Side-chain swaps in a minibinder against a sigma factor region 4 protein

The target is an RNA polymerase sigma factor 70 region 4 type 2 domain-containing protein from Eubacteriales: MKKDDLEQIYKTYYHEIYLYALSLCKNTLEAEEITSDTFYKALLCAELQNESIKYWLLRVCKNIFIDQARQKKRRPVTPLEDIGSPSYDNVLERMIQNEDAKVLYHCILQLPDRYRELIYMFYFMNYSLKEIAHFTCQSTGTTRTALCRSRDKLRSILEREGYYEFP

The starting binder has 63 residues: MTEEERREEEFRRFLERARRARRELFGIDDDDEEFEERVRREFDRFYSSGLPAAFLILVVFLQ

Predicted starting complex, target first:
Amino acid sequence: MKKDDLEQIYKTYYHEIYLYALSLCKNTLEAEEITSDTFYKALLCAELQNESIKYWLLRVCKNIFIDQARQKKRRPVTPLEDIGSPSYDNVLERMIQNEDAKVLYHCILQLPDRYRELIYMFYFMNYSLKEIAHFTCQSTGTTRTALCRSRDKLRSILEREGYYEFP
Amino acid sequence: MTEEERREEEFRRFLERARRARRELFGIDDDDEEFEERVRREFDRFYSSGLPAAFLILVVFLQ
Repeated sequence: MKKDDLEQIYKTYYHEIYLYALSLCKNTLEAEEITSDTFYKALLCAELQNESIKYWLLRVCKNIFIDQARQKKRRPVTPLEDIGSPSYDNVLERMIQNEDAKVLYHCILQLPDRYRELIYMFYFMNYSLKEIAHFTCQSTGTTRTALCRSRDKLRSILEREGYYEFP
Repeated sequence: MTEEERREEEFRRFLERARRARRELFGIDDDDEEFEERVRREFDRFYSSGLPAAFLILVVFLQ
């Protein structure tokens, strides 16, 4: 694969893959690492074809995350007893100056992993229901239902936390 | 281009994204003036904050 082609793929998909990594991870440092590893694997693959490169990159990204999660289980990340450190504090949180947005971001982190992933793909990555359904091997109807449930769960979390001010 | 023109252009792009999400989630494909007003209200509220458009769209749909 030519360097110019790889550079174009990186420029085309970096932001999208980074957002997806953020949906899986709890901090920007992990998301940046997984994103870099995703494109490194793309560089090494000679069979990277025209078909579905977007979906291939997303799948590589998720597989790297899964492998890293398994490694963390076998080798605990925090060898000290203090697990309550603010490791979830990330660049996105520090960039958000609006109090409502901080609350929303915090509540999104409390969603079940599957619901958070769907919220990111649909709202943050601007994927259609059909694109999400294709990636997850589910119907558009199932995907729509899951997104609606994700929204309802997020609203419930906001109300429980006492930060709810929606008219 | 003036700052006012830039802001209005950004609003129109934001509105298009919000309308797409409304259509896909709820099947509503009309130019609802109340929806556009709600979208503009949230856009104006958060425009200077530097929020990603995705957060603003999500806020619209939690209401």

The site is mostly helical. Binder helix 1 lies along target F122 to L129, helix 2 meets target N98 and D100, and helix 3 covers a hydrophobic surface that includes target L104, Y123, F124 and L154. All structures here are predictions, and every effect on binding is computed from them rather than measured. Each round compares a variant with the reference, the best design so far.

Q: Round 1 makes the swaps R20I/E24K in helix 1. Binder R20 hydrogen-bonds to target N126, while E24 touches target F122 and S128 and hydrogen-bonds to the L129 backbone. What happens?

A: Predicted affinity is lower, and the variant cannot be placed reliably on the target. Both swaps remove hydrogen-bonding groups used at the interface, but their effects cannot be separated.

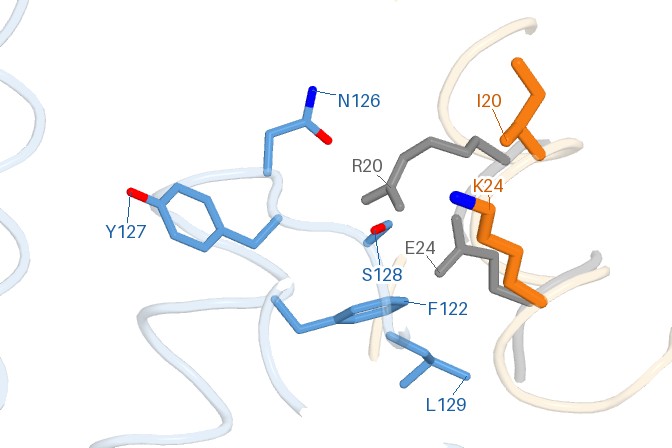
R20I/E24K is laid onto the earlier pose, with old side chains gray, new ones orange, and target F122, N126, Y127, S128 and L129 blue. In every panel, a dashed line is a polar contact in that particular model; the text counts only contacts that most of the models share.

Q: Binder R45, in helix 2, forms a salt bridge with target D100. How does R45Y fare in round 2?

A: It underperforms in silico, leaving the binding arrangement uncertain. The likely cost is the ion pair, which neutral tyrosine cannot form.

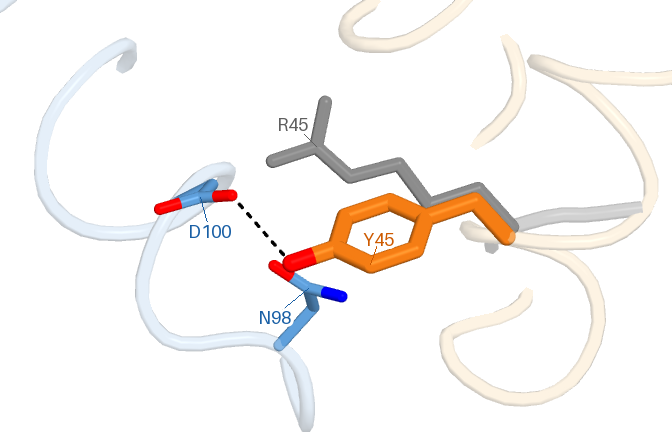
R45Y is shown with target N98 and D100.

Q: Round 3 tries A21T/L58A. Binder A21 in helix 1 rests against target F122, and L58 in helix 3 contacts target L104, I108, I119, Y123 and L154. What follows?

A: Predicted affinity is about the same, so the reference stays. T21 grazes target F122, Y123 and R151, and A58 has no lasting contact. The binder shifts: its R20 trades target N126 for backbone hydrogen bonds to F122 and Y127, and its R45 loses the salt bridge. Gains may offset losses.

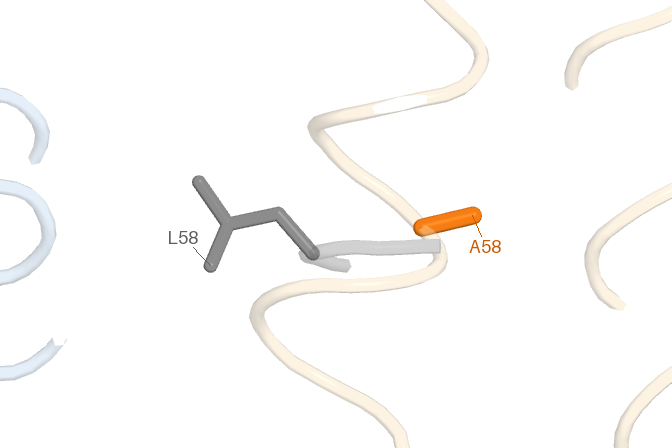
L58A is shown with the old binder laid onto the new pose.

Q: Round 4 changes only binder E24, the partner of target F122, S128 and L129. What does E24Y do?

A: Predicted affinity is far lower, and no dependable complex emerges. A carboxylate is well suited to accepting a backbone hydrogen bond, and a bulky ring probably cannot take its place.

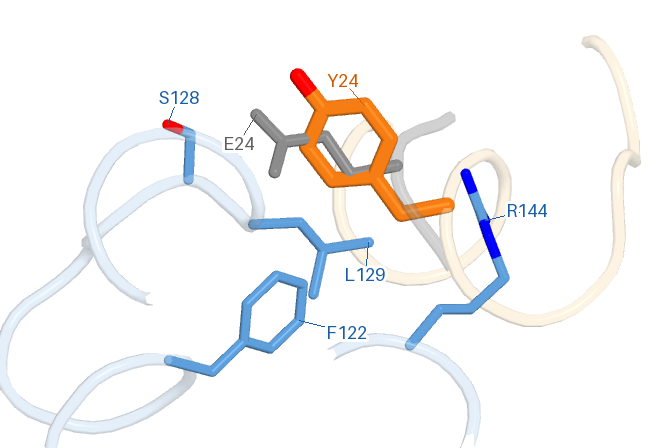
E24Y is shown with target F122, S128, L129 and R144.

Q: Binder E37, in helix 2, has no persistent target contact. What comes of reversing its charge with E37R in round 5?

A: The variant outperforms in silico and becomes the reference. R37 also stays clear of the target, so direct contacts do not explain the gain.

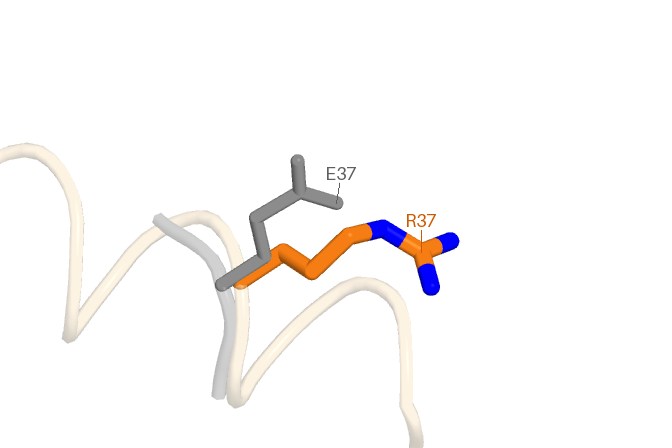
E37R is shown in close-up.

Q: Round 6 puts E24H into helix 1, replacing the glutamate that meets target F122, S128 and the L129 backbone. How does histidine compare?

A: It underperforms by a wide margin in silico, with no trustworthy placement. Lysine, tyrosine and histidine all accompany losses here, suggesting that glutamate's charge and shape matter.

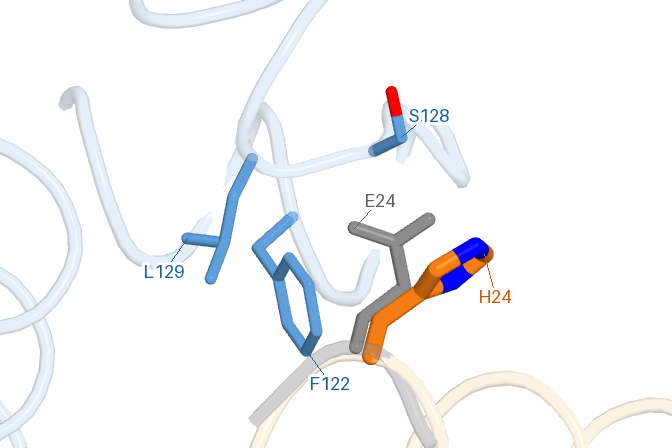
E24H is shown with target F122, S128 and L129.

Q: In the reference, binder F61 in helix 3 only brushes target Y123, R151 and R155. What does F61L bring in round 7?

A: Predicted affinity is lower. Yet L61 sits against target Y123, its backbone hydrogen-bonds to R151, and further contacts appear elsewhere. These additions do not account for the loss.

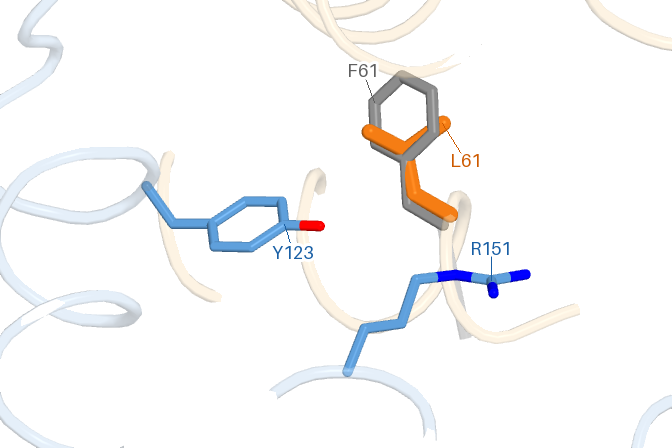
F61L is shown with target Y123 and R151.

Q: The binder's terminal Q63 hydrogen-bonds to the backbone of target F166 and touches P167. How does Q63L do in round 8?

A: This swap underperforms in silico. L63 leans on target F166, and other helix 3 contacts rearrange. Leucine's side chain cannot keep the hydrogen bond, which may matter in this setting.

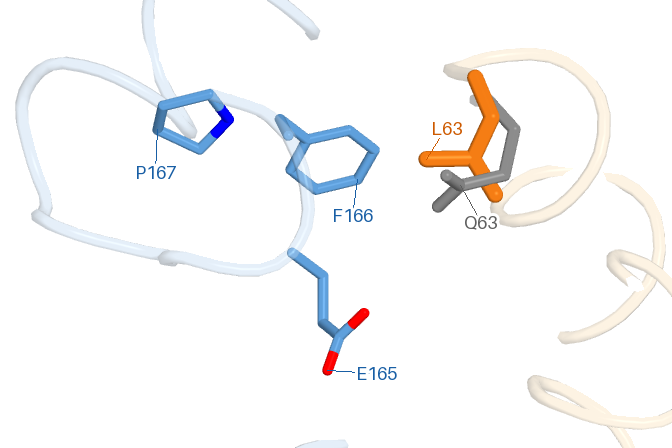
Q63L is shown with target E165, F166 and P167.

Q: Round 9 tries F14T in helix 1, where the phenylalanine has no regular target partner. What is the effect?

A: Predicted affinity is higher, and F14T joins E37R in the reference. T14 has no partner either, though binder F61 now settles against target Y123. Any benefit is probably indirect.

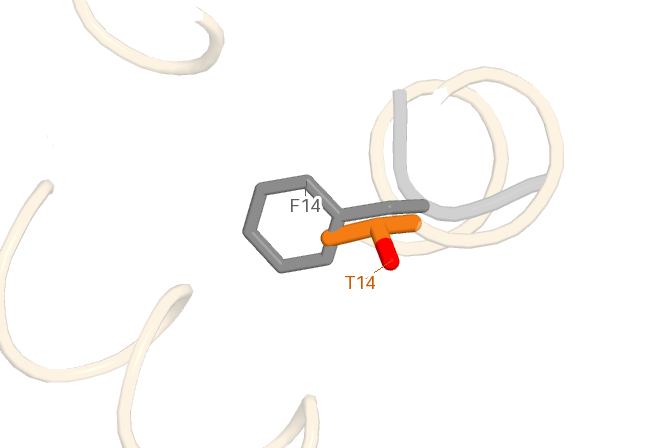
F14T is shown in close-up.

Q: Binder S48, in the loop between helices 2 and 3, lightly contacts target Q97. Where does S48D lead in round 10?

A: It leads to lower predicted affinity. D48 holds no consistent contact, but losing so faint a touch is a thin explanation.

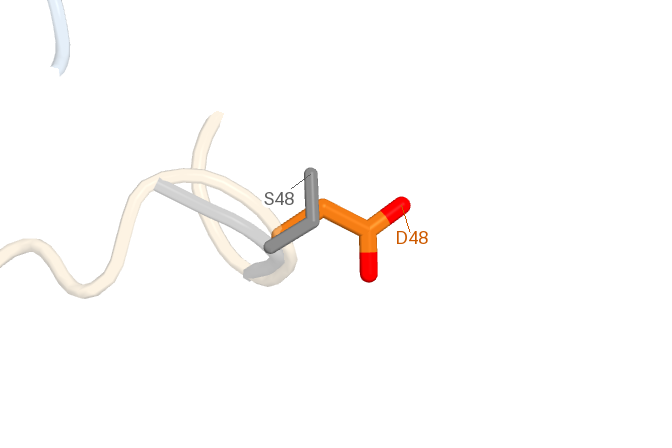
S48D is shown in close-up.

Q: Binder F61 now lies against target Y123. What happens when F61Y adds a hydroxyl in round 11?

A: The variant underperforms badly in silico. Y61 makes a backbone hydrogen bond to target R151 but loses the Y123 packing, while binder R45 gains target P167. The longer ring system may fit poorly here.

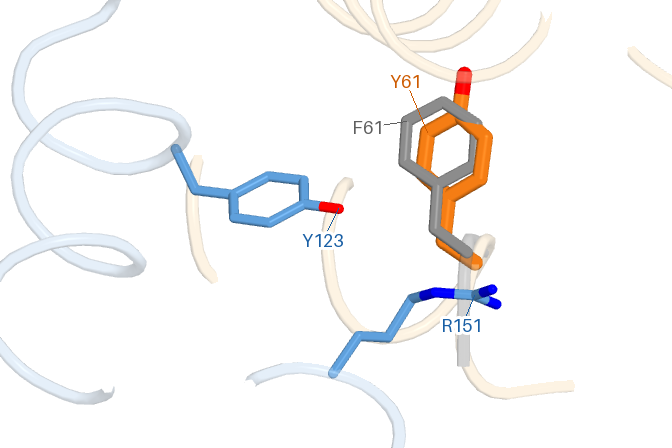
F61Y is shown with target Y123 and R151.

Q: Binder V59, in helix 3, contacts target F166. How does V59A compare in round 12?

A: Predicted affinity is lower. A59 still reaches target F166, but presumably buries less hydrophobic surface than branched valine.

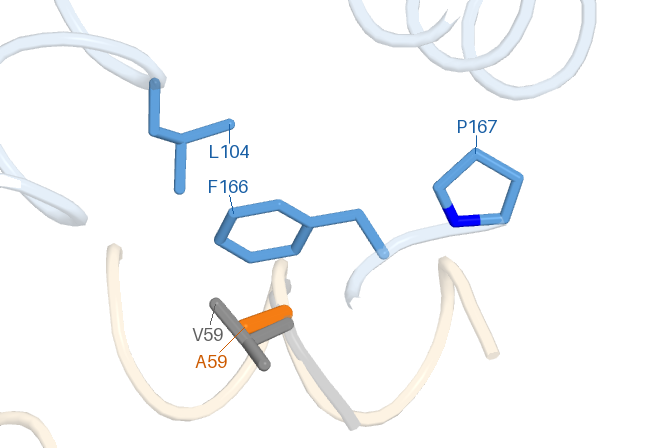
V59A is shown with target L104, F166 and P167.

Q: Binder L56, also in helix 3, makes no sustained target contact. How does L56A compare in round 13?

A: It outperforms in silico and is carried forward. A56 remains off the interface, while binder R45 gains a backbone hydrogen bond to target N98 and binder L51 leaves target A101. The smaller residue may let the helices settle differently.

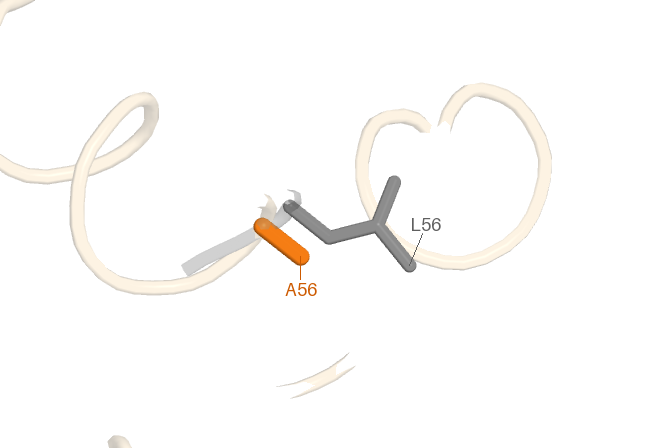
L56A is shown in close-up.

Q: Round 14 combines A54I/L62G in helix 3. Binder A54 touches target F124, while L62 contacts target R151 and L154 and hydrogen-bonds through its backbone to R155. What results?

A: Predicted affinity is much lower, and the binder finds no convincing position. Glycine removes a hydrophobic side chain and tends to loosen helices, while isoleucine might crowd target F124. Either could contribute.

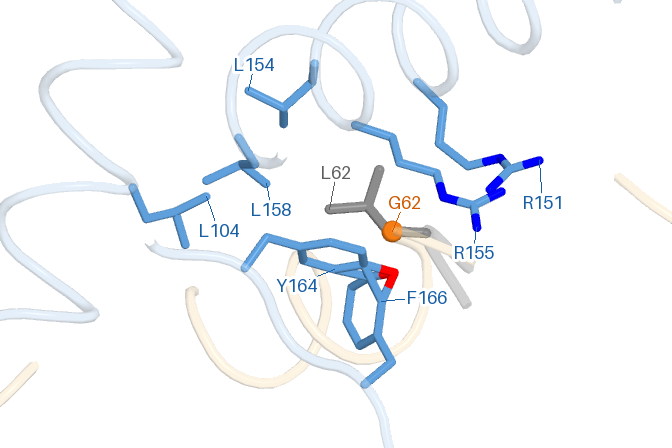
L62G is shown with target L104, R151, L154, R155, L158, Y164 and F166.

Q: Binder L51 in the loop and A54 in helix 3 both meet target F124. What does L51M/A54L do in round 15?

A: The variant roughly ties in silico and is not kept. M51 loses regular contact, L54 stays against target F124, and binder L58 reaches that ring too. Binder R20 also bonds to the target N126 backbone. Position 54 apparently has room for leucine in this pairing.

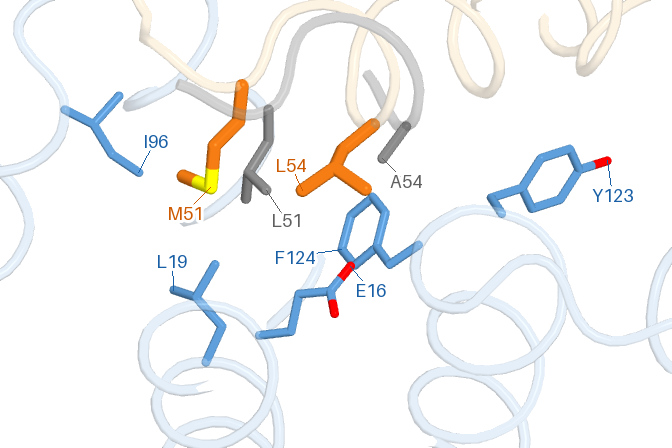
L51M/A54L is shown with target E16, L19, I96, Y123 and F124.

Q: Round 16 tries F61D/Q63L. Binder F61 contacts target Y123 and bonds through its backbone to R155, while Q63 now only skims target F166 and P167. How does the pair fare?

A: Predicted affinity is essentially unchanged, and the reference stands. D61 touches and hydrogen-bonds to target Y123, L63 rests on target F166, and binder L25 gains target L129. The new hydrogen bond may compensate for the missing ring.

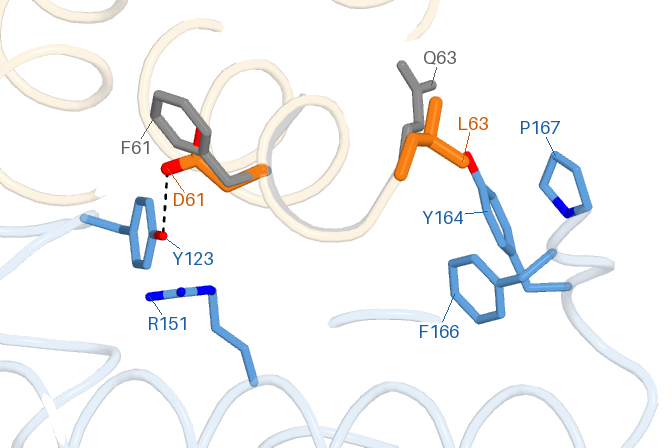
F61D/Q63L is shown with target Y123, R151, Y164, F166 and P167.

Q: Round 17 makes the loop swaps Y47R/S48D. Binder Y47 has no stable target partner, and S48 now hydrogen-bonds to target N98. What happens?

A: Predicted affinity is higher, and both swaps enter the reference. R47 has no partner, and D48 only grazes target R94, Q97 and N98, so the contacts offer little explanation. S48D alone underperforms in round 10, but on a different reference, so Y47R cannot take sole credit.

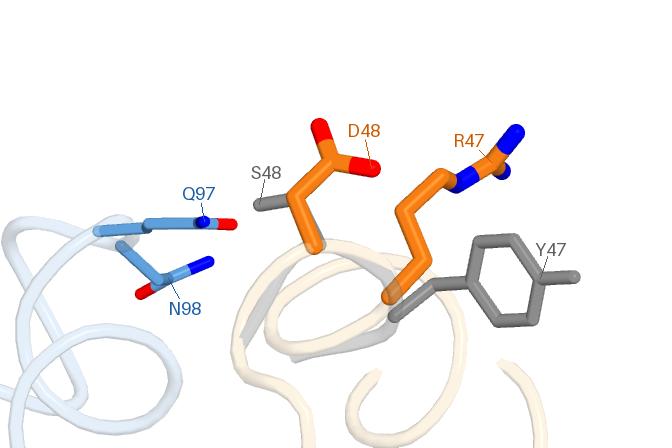
Y47R/S48D is shown with target Q97 and N98.

Q: Binder R20, in helix 1, now has only a glancing contact with target N126. What does R20L change in round 18?

A: The two designs perform about equally in silico, and R20 stays. L20 has no lasting contact. Elsewhere, binder F46, G50 and L51 gain contacts, while L58 loses target L104. The arginine seems dispensable in this design.

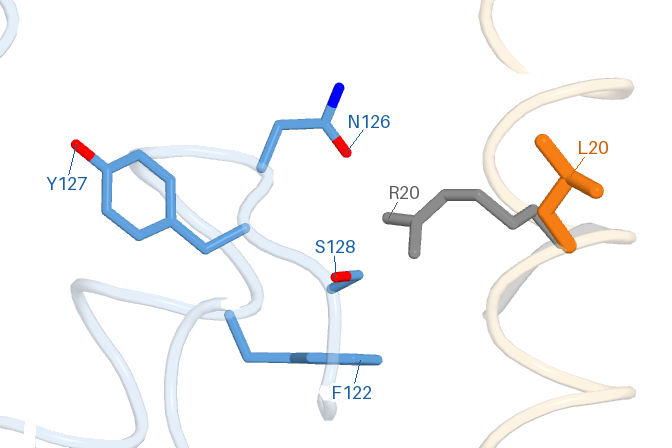
R20L is shown with target F122, N126, Y127 and S128.

The best design of the series carries F14T/E37R/Y47R/S48D/L56A and far outperforms the start in silico, with a confidently predicted interface: MTEEERREEEFRRTLERARRARRELFGIDDDDEEFERRVRREFDRFRDSGLPAAFAILVVFLQ

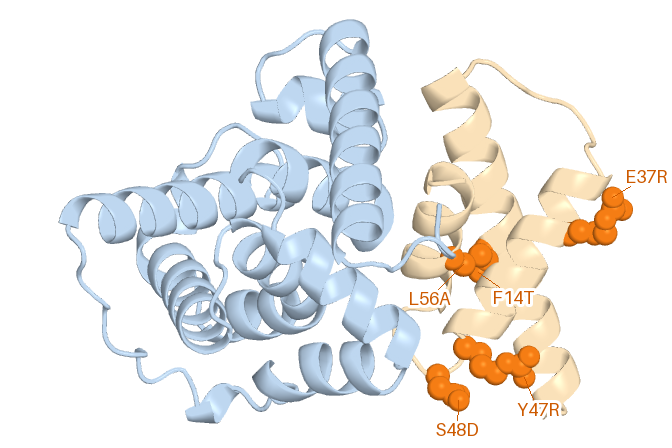
The final complex shows the target in pale blue, the binder in pale orange, and side chains that differ from the start as orange spheres.

Against this target, the predictions favor a hydrophobic face flanked by two charged anchors. The anchors are binder E24, a glutamate that hydrogen-bonds to the target L129 backbone, and binder R45, an arginine paired with target D100. Nearby, binder R17 bonds to the target Y123 backbone, and binder A21 and L25 cover target F122.

On the hydrophobic face, binder L51, A54 and F55 gather around target F124, binder I57 and L58 meet target Y123, and binder L62 reaches target L154. Valine is favored over alanine at binder position 59, and phenylalanine over leucine or tyrosine at 61. There is some latitude, since A54L, L58A and F61D are each tolerated within a double swap.

The predictions argue against replacing either anchor, against F61Y or A54I/L62G, and against Q63L alone. They favor keeping the central contacts while varying binder positions 14, 37, 47, 48 and 56, where the retained side chains touch the target faintly or not at all.